# Shaping a minibinder against YbgC

The target is YbgC, an acyl-CoA thioester hydrolase. The site is a beta strand, flanked by a helix and a loop, that pairs with the first strand of a 94-residue minibinder. All structures and binding effects here are model predictions, not experimental findings.

Target sequence: MREAPARPAVHSLPVRVYYEDTDAGGVLYHASHVRFFERGRTEFLRSAGILQSELNAAPAAERVLFVVRRMTIDYLKPAFLDDLLSVETVVREITGTRVSMGQTLLRGDMPLATAEVLVVAIGADLRPVRVPDAIAARLSAPQHGQD

Starting binder: GLMLQTEIFRKKDPNGDPDAMIEANIWSPDDPKKERRLFIPVEGIKSAELADAIVDALEDIVDNEDSLEEAAEKAREALKKLGVKGKVDVRILN

Backbone model:
């Protein structure tokens, strides 16, 4: 029953497919995947103690915003109205001004879509800035996935 | 320079061959609400190499242009030179 984990737990956010998320056939519309993945990233940041509203309210000299520069989504299987899905989020790498994140949309253990997300830290002048060490430490910490 | 966000949606056609779509948005940093932006949808992308070339061209444009109108013209030229087939709709939205 209790086994040593084969790998650490990952951040997971449950999402339900509602009528507003589907096309005419009750199939999850492709733009809905983007919104679900965005919620997953937002809640991942929250679990690491990072509130985007607080970052946005910081003084201009210290302000750091995270913007998605590129998102590549692989569609594997459809999702349908009333499905209960989960969005898993991991940080793959933090390099300079960039955070690479991986995400998976699942129904149970079945992957329905995957995303590779390139996020860039930008300052108040909208130019790339280095990810602050305190934020990078929080994004790399395993505490939200190790319990 | 201009701001850019690119979403690449990859799937397979019934024969298992690549069939991707790109949606890119370009806007001025002077318009943080994005009330004026370019929306560049490209469909029917049949190779990863073409998808990468399209994204690289758009990134070069936003790094070198400050005007949405000039960026739109450059994007149309770049997509034409890349031989992009299918429906391409470069427009300014309000």
């Amino acid at each position: 029953m209790r086994e040593a984990p084969a790998r650490p737990a990952v951040h997971s956010l449950p999402v339900r497919v509602y009528y507003e998320d589907t096309d005419a056939g009750g199939v999850l519309y492709h733009a809905s995947h983007v919104r679900f993945f965005e919620r997953g990233r937002t809640e991942f940041l929250r679990s690491a103690g990072i509130l985007q509203s607080e970052l946005n309210a910081a003084p201009a000299a210290e302000r750091v915003l995270f913007v998605v520069r590129r998102m590549t989504i692989d569609y594997l299987k459809p999702a349908f109205l009333d499905d209960l899905l989960s969005v898993e989020t991991v940080v793959r790498e933090i390099t300079g001004t960039r955070v690479s994140m991986g995400q998976t949309l699942l129904r149970g253990d079945m992957p329905l879509a995957t995303a590779e997300v390139l996020v860039v830290a930008i300052g108040a002048d909208l130019r790339p800035v280095r990810v602050p060490d305190a934020i990078a430490a929080r994004l790399s910490a395993p505490q939200h996935g190790q319990d | 320079g201009l701001m850019l966000q690119t979403e690449i949606f990859r799937k397979k056609d019934p024969n298992g061959d690549p069939d991707a779509m790109i949606e890119a948005n370009i806007w001025s940093p002077d318009d943080p609400k994005k009330e004026r932006r370019l929306f560049i949808p490209v469909e029917g992308i049949k190779s990863a190499e073409l998808a990468d070339a399209i994204v690289d061209a758009l990134e070069d444009i936003v790094d070198n242009e400050d005007s949405l109108e000039e960026a739109a013209e450059k994007a149309r030229e770049a997509l034409k030179k890349l031989g992009v087939k299918g429906k391409v709709d470069v427009r300014i939205l309000n």

Binder Thr6, Ile8 and Arg10 form backbone hydrogen bonds with target Arg69, Met71, Ile73 and Tyr75. Each mutant is made from, and compared with, the incumbent, the best design so far.

## The paired strands

Does the mutant with leucine 4 to glycine and arginine 10 to isoleucine lose affinity for the target?

Result: Yes, predicted affinity falls sharply, and the starting design stays. Binder Leu4 grazes target Val68 and Arg69, while binder Arg10 forms a salt bridge with target Asp74. The mutant cannot be placed reliably; a floppier strand or the missing charge could be responsible.

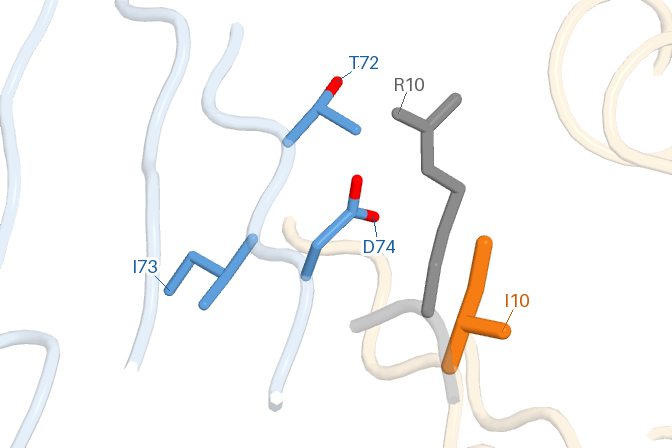
Arginine 10 to isoleucine, with the old side chain gray, the new one orange, and target Thr72, Ile73 and Asp74 blue. Here and below, any dashes link polar atoms that lie close in one sampled model; the discussion ignores those that don't recur across predictions.

With glutamine 5 to serine and valine 62 to glutamate, is binding stronger or weaker?

Result: Much weaker, by prediction. Beforehand, binder Gln5 brushes target Val68 and Arg69, and Val62, in the binder's first helix, just reaches the same arginine. No dependable arrangement emerges for the mutant, so there are no new contacts to explain the loss.

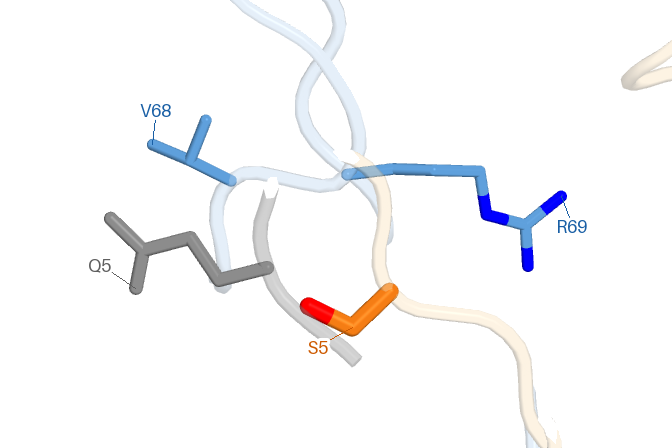
Glutamine 5 to serine, beside target Val68 and Arg69.

Do glutamine 5 to tyrosine and isoleucine 8 to valine make the binder less sticky?

Result: Yes, far less sticky in the model. Binder Ile8 rests against target Arg70 and Thr72, and the shorter valine may cover them poorly. However, the mutant's placement is uncertain, and the bulky tyrosine could equally be at fault.

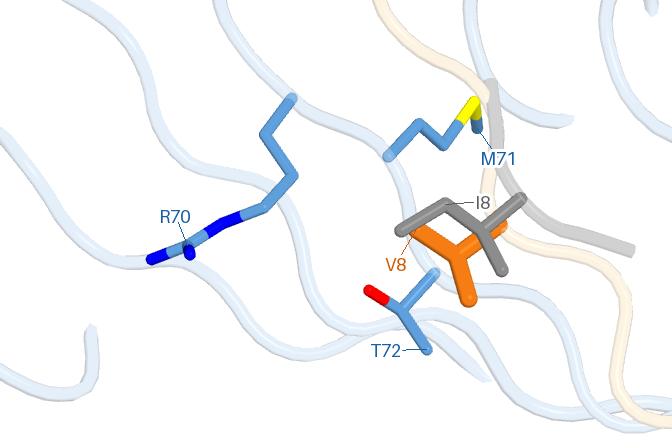
Isoleucine 8 to valine, beside target Arg70, Met71 and Thr72.

Is affinity lost with methionine 3 to leucine, glutamine 5 to glutamate and threonine 6 to isoleucine?

Result: Yes, computed affinity drops. Binder position 3 trades packing on target Ile122 for a glancing touch on Leu126, while binder Glu5 settles against target Val68. Binder Ile6 keeps its backbone bonds and meets target Arg70, which loses contact with binder Ile8. No single substitution can be blamed.

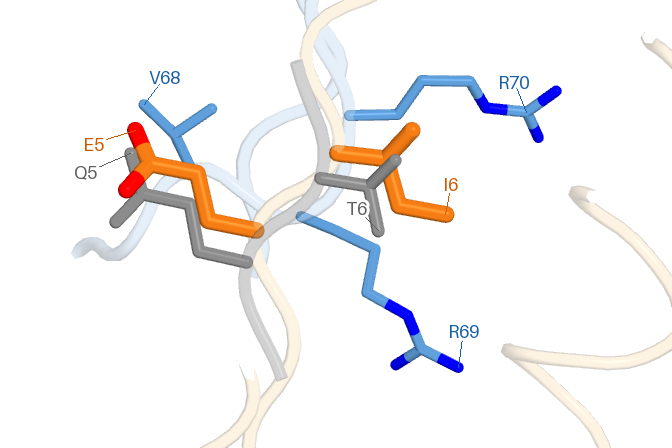
Threonine 6 to isoleucine and glutamine 5 to glutamate, beside target Val68, Arg69 and Arg70.

Which word fits binding after phenylalanine 9 to histidine: stronger or weaker?

Result: Stronger, by a large predicted margin, and this mutant becomes the incumbent. Binder Phe9 lies against target His30, Val34, Ile73 and Tyr75. Histidine keeps only the tyrosine contact but adds a hydrogen bond to it, and binder Lys11 now leans on that tyrosine too. This spot appears to suit a smaller, polar ring better than a purely hydrophobic one.

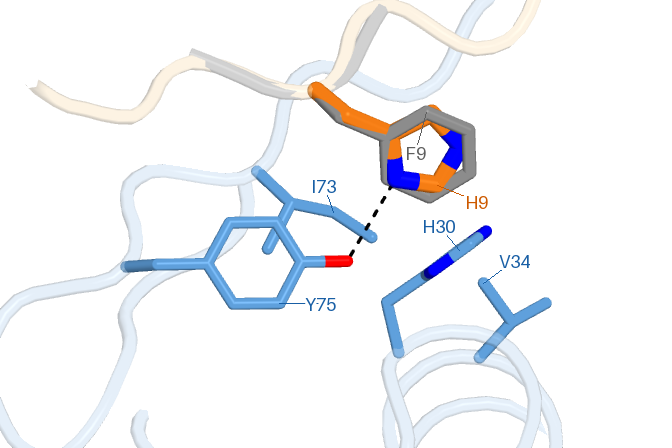
Phenylalanine 9 to histidine, among target His30, Val34, Ile73 and Tyr75.

## Around target Arg69 and Arg70

With leucine 4 to isoleucine, lysine 11 to glutamine and valine 62 to alanine, does the binder become less sticky?

Result: No, it is predicted to be stickier, and all three substitutions carry forward. Binder Ile4 packs against target Arg69, which leucine only skims. Binder Glu59 also packs there, binder Asp63 gains a salt bridge to that arginine, and binder Gln5 hydrogen-bonds to the backbone of target Val68. Binder Gln11 only grazes target His30 and Tyr75, and position 62 has no lasting contact before or after. Isoleucine's preference for strands may help, though it is not tested alone.

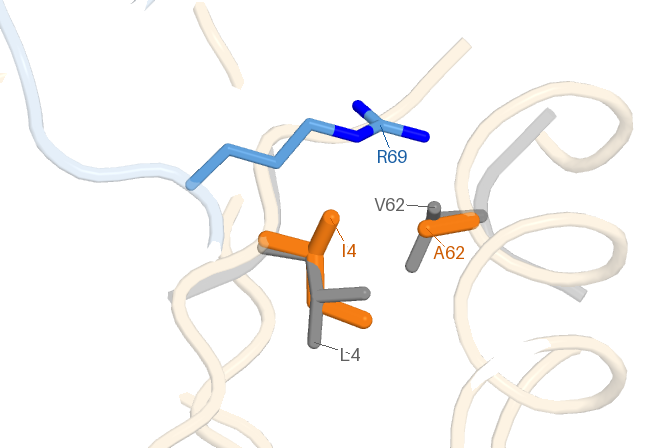
Leucine 4 to isoleucine and valine 62 to alanine, with target Arg69.

Does the mutant with methionine 3 to serine, glutamine 5 to arginine and isoleucine 8 to methionine lose affinity?

Result: No, modelled affinity is about the same, and the incumbent stays. Binder Ser3 gives up target Ile122, binder Arg5 packs against target Val68 without the hydrogen bond, and binder Met8 keeps target Thr72 but not Arg70. A new salt bridge from binder Asp30 to target Arg127 may offset these losses.

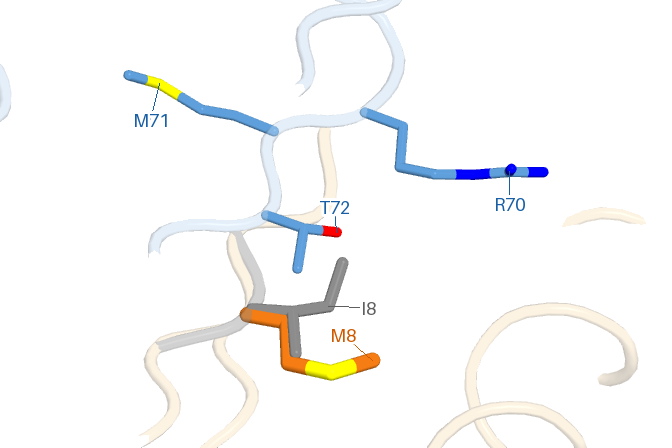
Isoleucine 8 to methionine, beside target Arg70, Met71 and Thr72.

Is binding stronger or weaker with methionine 3 to leucine, threonine 6 to leucine and proline 29 to alanine?

Result: Neither; the prediction is about equal, so none is kept. Binder Leu3 and the loop residue Ala29 both still meet target Leu126, though the contact with target Ile122 goes. Binder Leu6 gains packing on target Arg70 as binder Val55 loses it, and binder Glu59 slips off target Arg69. The gain and losses may simply cancel.

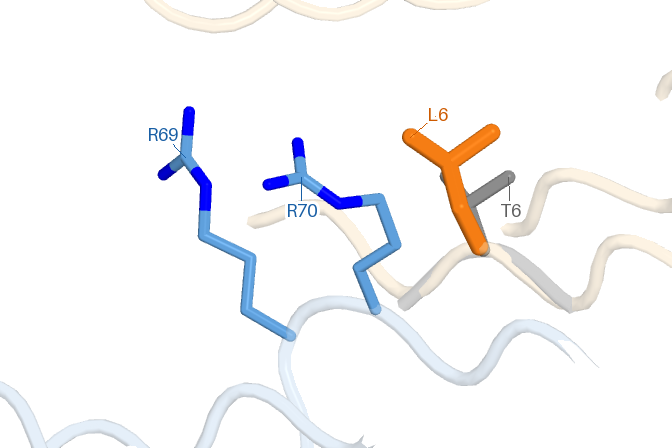
Threonine 6 to leucine, beside target Arg69 and Arg70.

## Side chains along the binder's first strand

Does the binder grow less sticky with threonine 6 to tryptophan and arginine 10 to phenylalanine?

Result: Yes, it is expected to be much less sticky. Binder Phe10 retains the backbone bonds and the packing against target Thr72 and Asp74, but cannot form the salt bridge. Binder Trp6 lies on target Arg70, while binder Met3, Ile4 and Val55 each lose a contact. Both the missing charge and crowding by tryptophan are plausible causes.

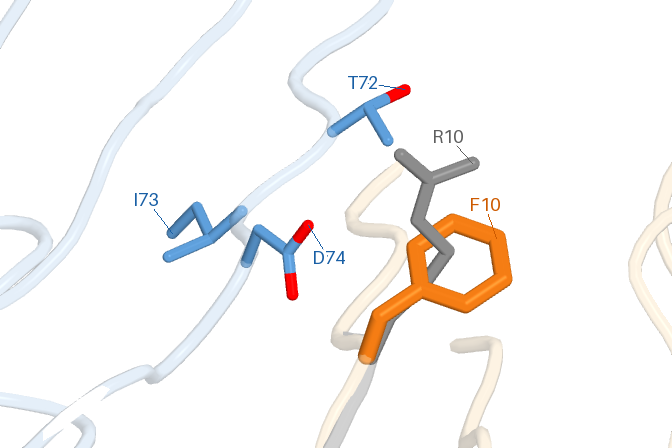
Arginine 10 to phenylalanine, beside target Thr72, Ile73 and Asp74.

Do isoleucine 4 to valine and isoleucine 8 to arginine cost affinity?

Result: Yes, predicted affinity is lost. Binder Val4 still meets target Arg69, but binder Arg8 loses the packing on target Arg70, perhaps because like charges repel. Binder Gln5 also loses its hydrogen bond. New contacts from binder Lys12 to target Tyr75 and Leu76 apparently do not compensate.

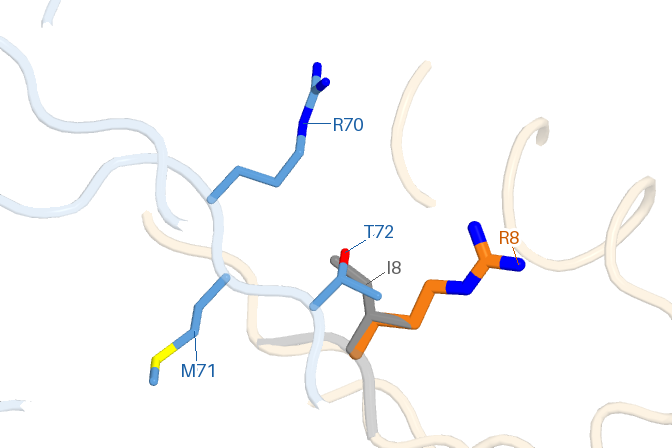
Isoleucine 8 to arginine, beside target Arg70, Met71 and Thr72.

For glutamine 5 to arginine alone, is binding stronger or weaker?

Result: Neither; computed binding is about equal, and glutamine stays. Arginine replaces the hydrogen bond to target Val68 with packing and sits near the like charge of target Arg41. That hydrogen bond therefore seems dispensable.

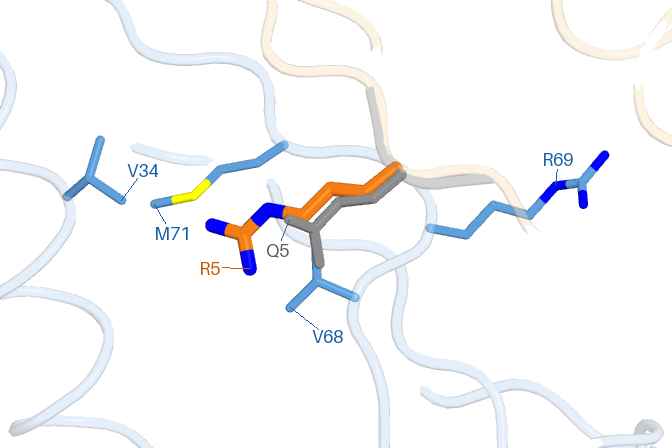
Glutamine 5 to arginine, among target Val34, Val68, Arg69 and Met71.

With isoleucine 4 to leucine, glutamate 23 to aspartate and leucine 82 to phenylalanine, is the binder less sticky?

Result: Yes, far less sticky by prediction. Binder Leu4 again only skims target Val68 and Arg69, and both the binder's Gln5 hydrogen bond and its Glu59 packing disappear. This fits a role for isoleucine. Yet binder positions 23 and 82, in the second strand and second helix, could disturb the fold without touching the target.

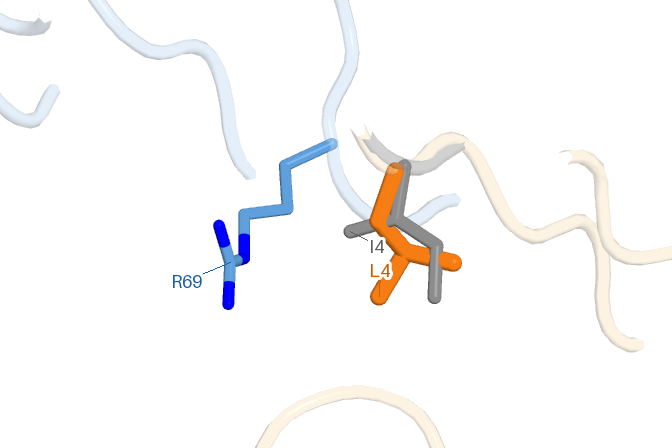
Isoleucine 4 to leucine, beside target Arg69.

Does the threonine 6 to valine mutant lose affinity?

Result: Yes, affinity declines in the model. Both residues make the same backbone bonds to target Arg69 and Met71, so the contacts leave this unexplained. The side chains are similar in shape, which hints that threonine's hydroxyl is useful in this setting.

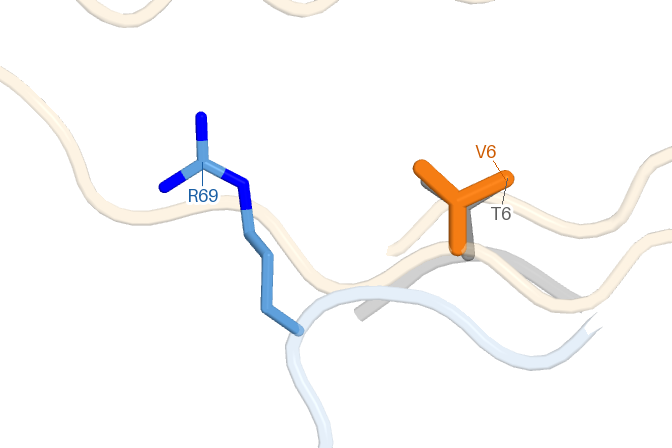
Threonine 6 to valine, beside target Arg69.

Stronger or weaker: how does binding fare with methionine 3 to leucine and isoleucine 8 to methionine?

Result: About equal, as modelled, so the incumbent remains. Binder Leu3 keeps target Leu126 but loses Ile122, and binder Met8 keeps target Thr72 but loses Arg70. The hydrogen bond from binder Gln5 also goes. With the strands still paired, these contacts appear expendable.

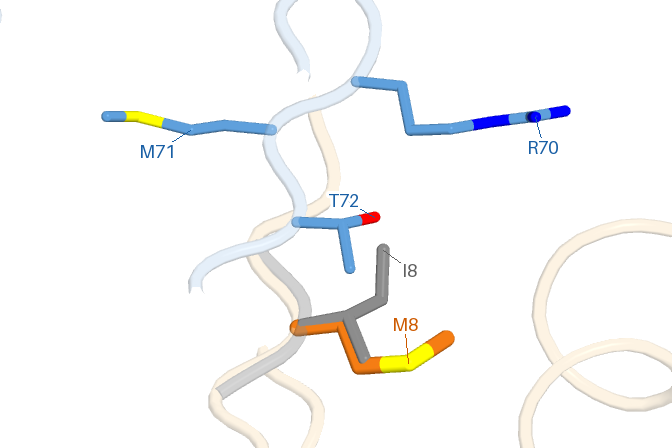
Isoleucine 8 to methionine, with target Arg70, Met71 and Thr72.

## The interface rim and the fold behind it

Do proline 41 to lysine and valine 55 to alanine leave the binder less sticky?

Result: No, it is predicted to become stickier and takes over as the incumbent. In the binder's first helix, Val55 presses on target Arg70, whereas alanine scarcely reaches it. Binder position 41, in the third strand, makes no stable target contact either way. More room for the arginine, or a more regular strand without proline, might help, but the contacts do not settle it.

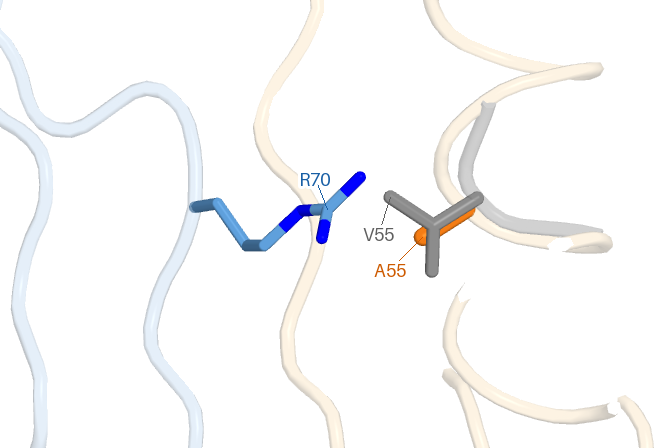
Valine 55 to alanine, beside target Arg70.

Is affinity lost with glutamine 5 to glutamate, threonine 6 to isoleucine and valine 90 to isoleucine?

Result: No, predicted affinity is roughly preserved, and the incumbent holds. Binder Glu5 swaps the hydrogen bond to target Val68 for packing, binder Ile6 keeps the backbone pairing, and position 90, in the binder's fourth strand, stays off the target. Binder Glu59 gains a salt bridge to target Arg69, which might balance the loss of threonine.

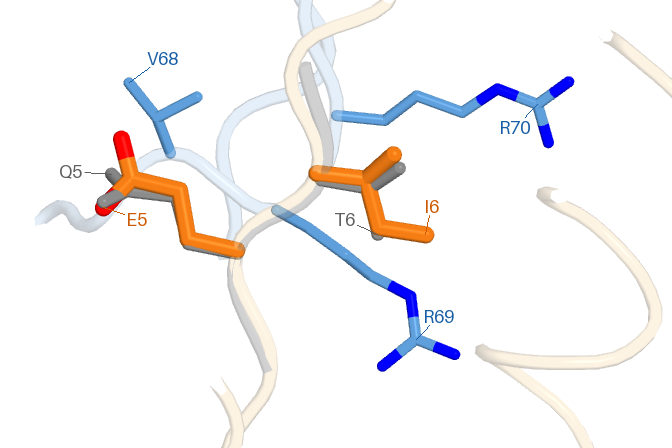
Threonine 6 to isoleucine and glutamine 5 to glutamate, with target Val68, Arg69 and Arg70.

With aspartate 17 to asparagine, asparagine 25 to glutamate and alanine 53 to glutamate, is binding stronger or weaker?

Result: Neither; expected binding is about equal, and none is kept. These positions, in the binder's second strand and first helix, have no persistent target contact before or after. Binder Gln5 loses its hydrogen bond, again without evident cost.

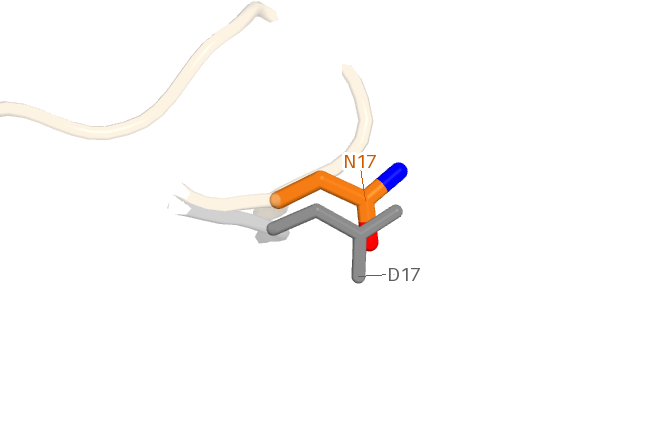
Aspartate 17 to asparagine, with no target residue near enough to draw.

## What YbgC wants from a binder

The best design carries Ile4, His9, Gln11, Lys41, Ala55 and Ala62. It is predicted to bind far better than the start, with a confidently modelled interface.

Final binder: GLMIQTEIHRQKDPNGDPDAMIEANIWSPDDPKKERRLFIKVEGIKSAELADAIADALEDIADNEDSLEEAAEKAREALKKLGVKGKVDVRILN

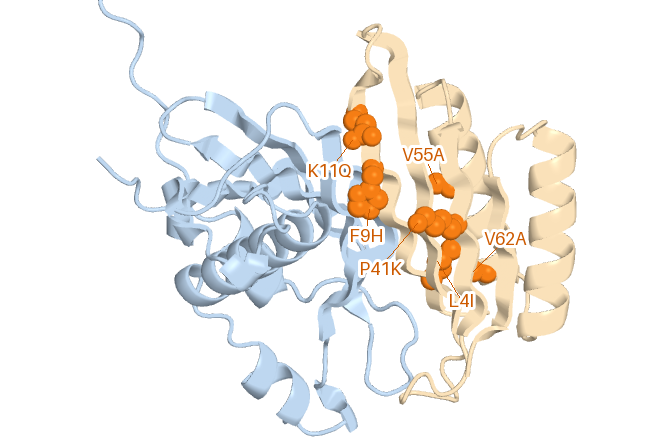
The final complex, with the target pale blue, the binder pale orange and side chains that differ from the start as orange spheres.

The predictions favor a binder strand paired to the target through the backbone of positions 6, 8 and 10. The clearest side-chain preference is histidine at binder position 9, hydrogen-bonded to target Tyr75. Evidence from combined substitutions also supports binder Ile4 against target Arg69, binder Arg10 opposite target Asp74, and isoleucine or methionine at binder position 8 over target Thr72.

On the binder's helix, acidic Asp56, Glu59 and Asp63 complement target Arg69 and Arg70, with small alanines accepted at binder positions 55 and 62. Binder positions 3 and 5 are more forgiving. Threonine is the safest choice at position 6, although leucine and isoleucine pass in some combinations.

The predictions disfavor valine at binder position 6. Less certainly, since each comes with other substitutions, they also argue against glycine or leucine at 4, serine or tyrosine at 5, tryptophan at 6, valine or arginine at 8, and an uncharged hydrophobic residue at 10.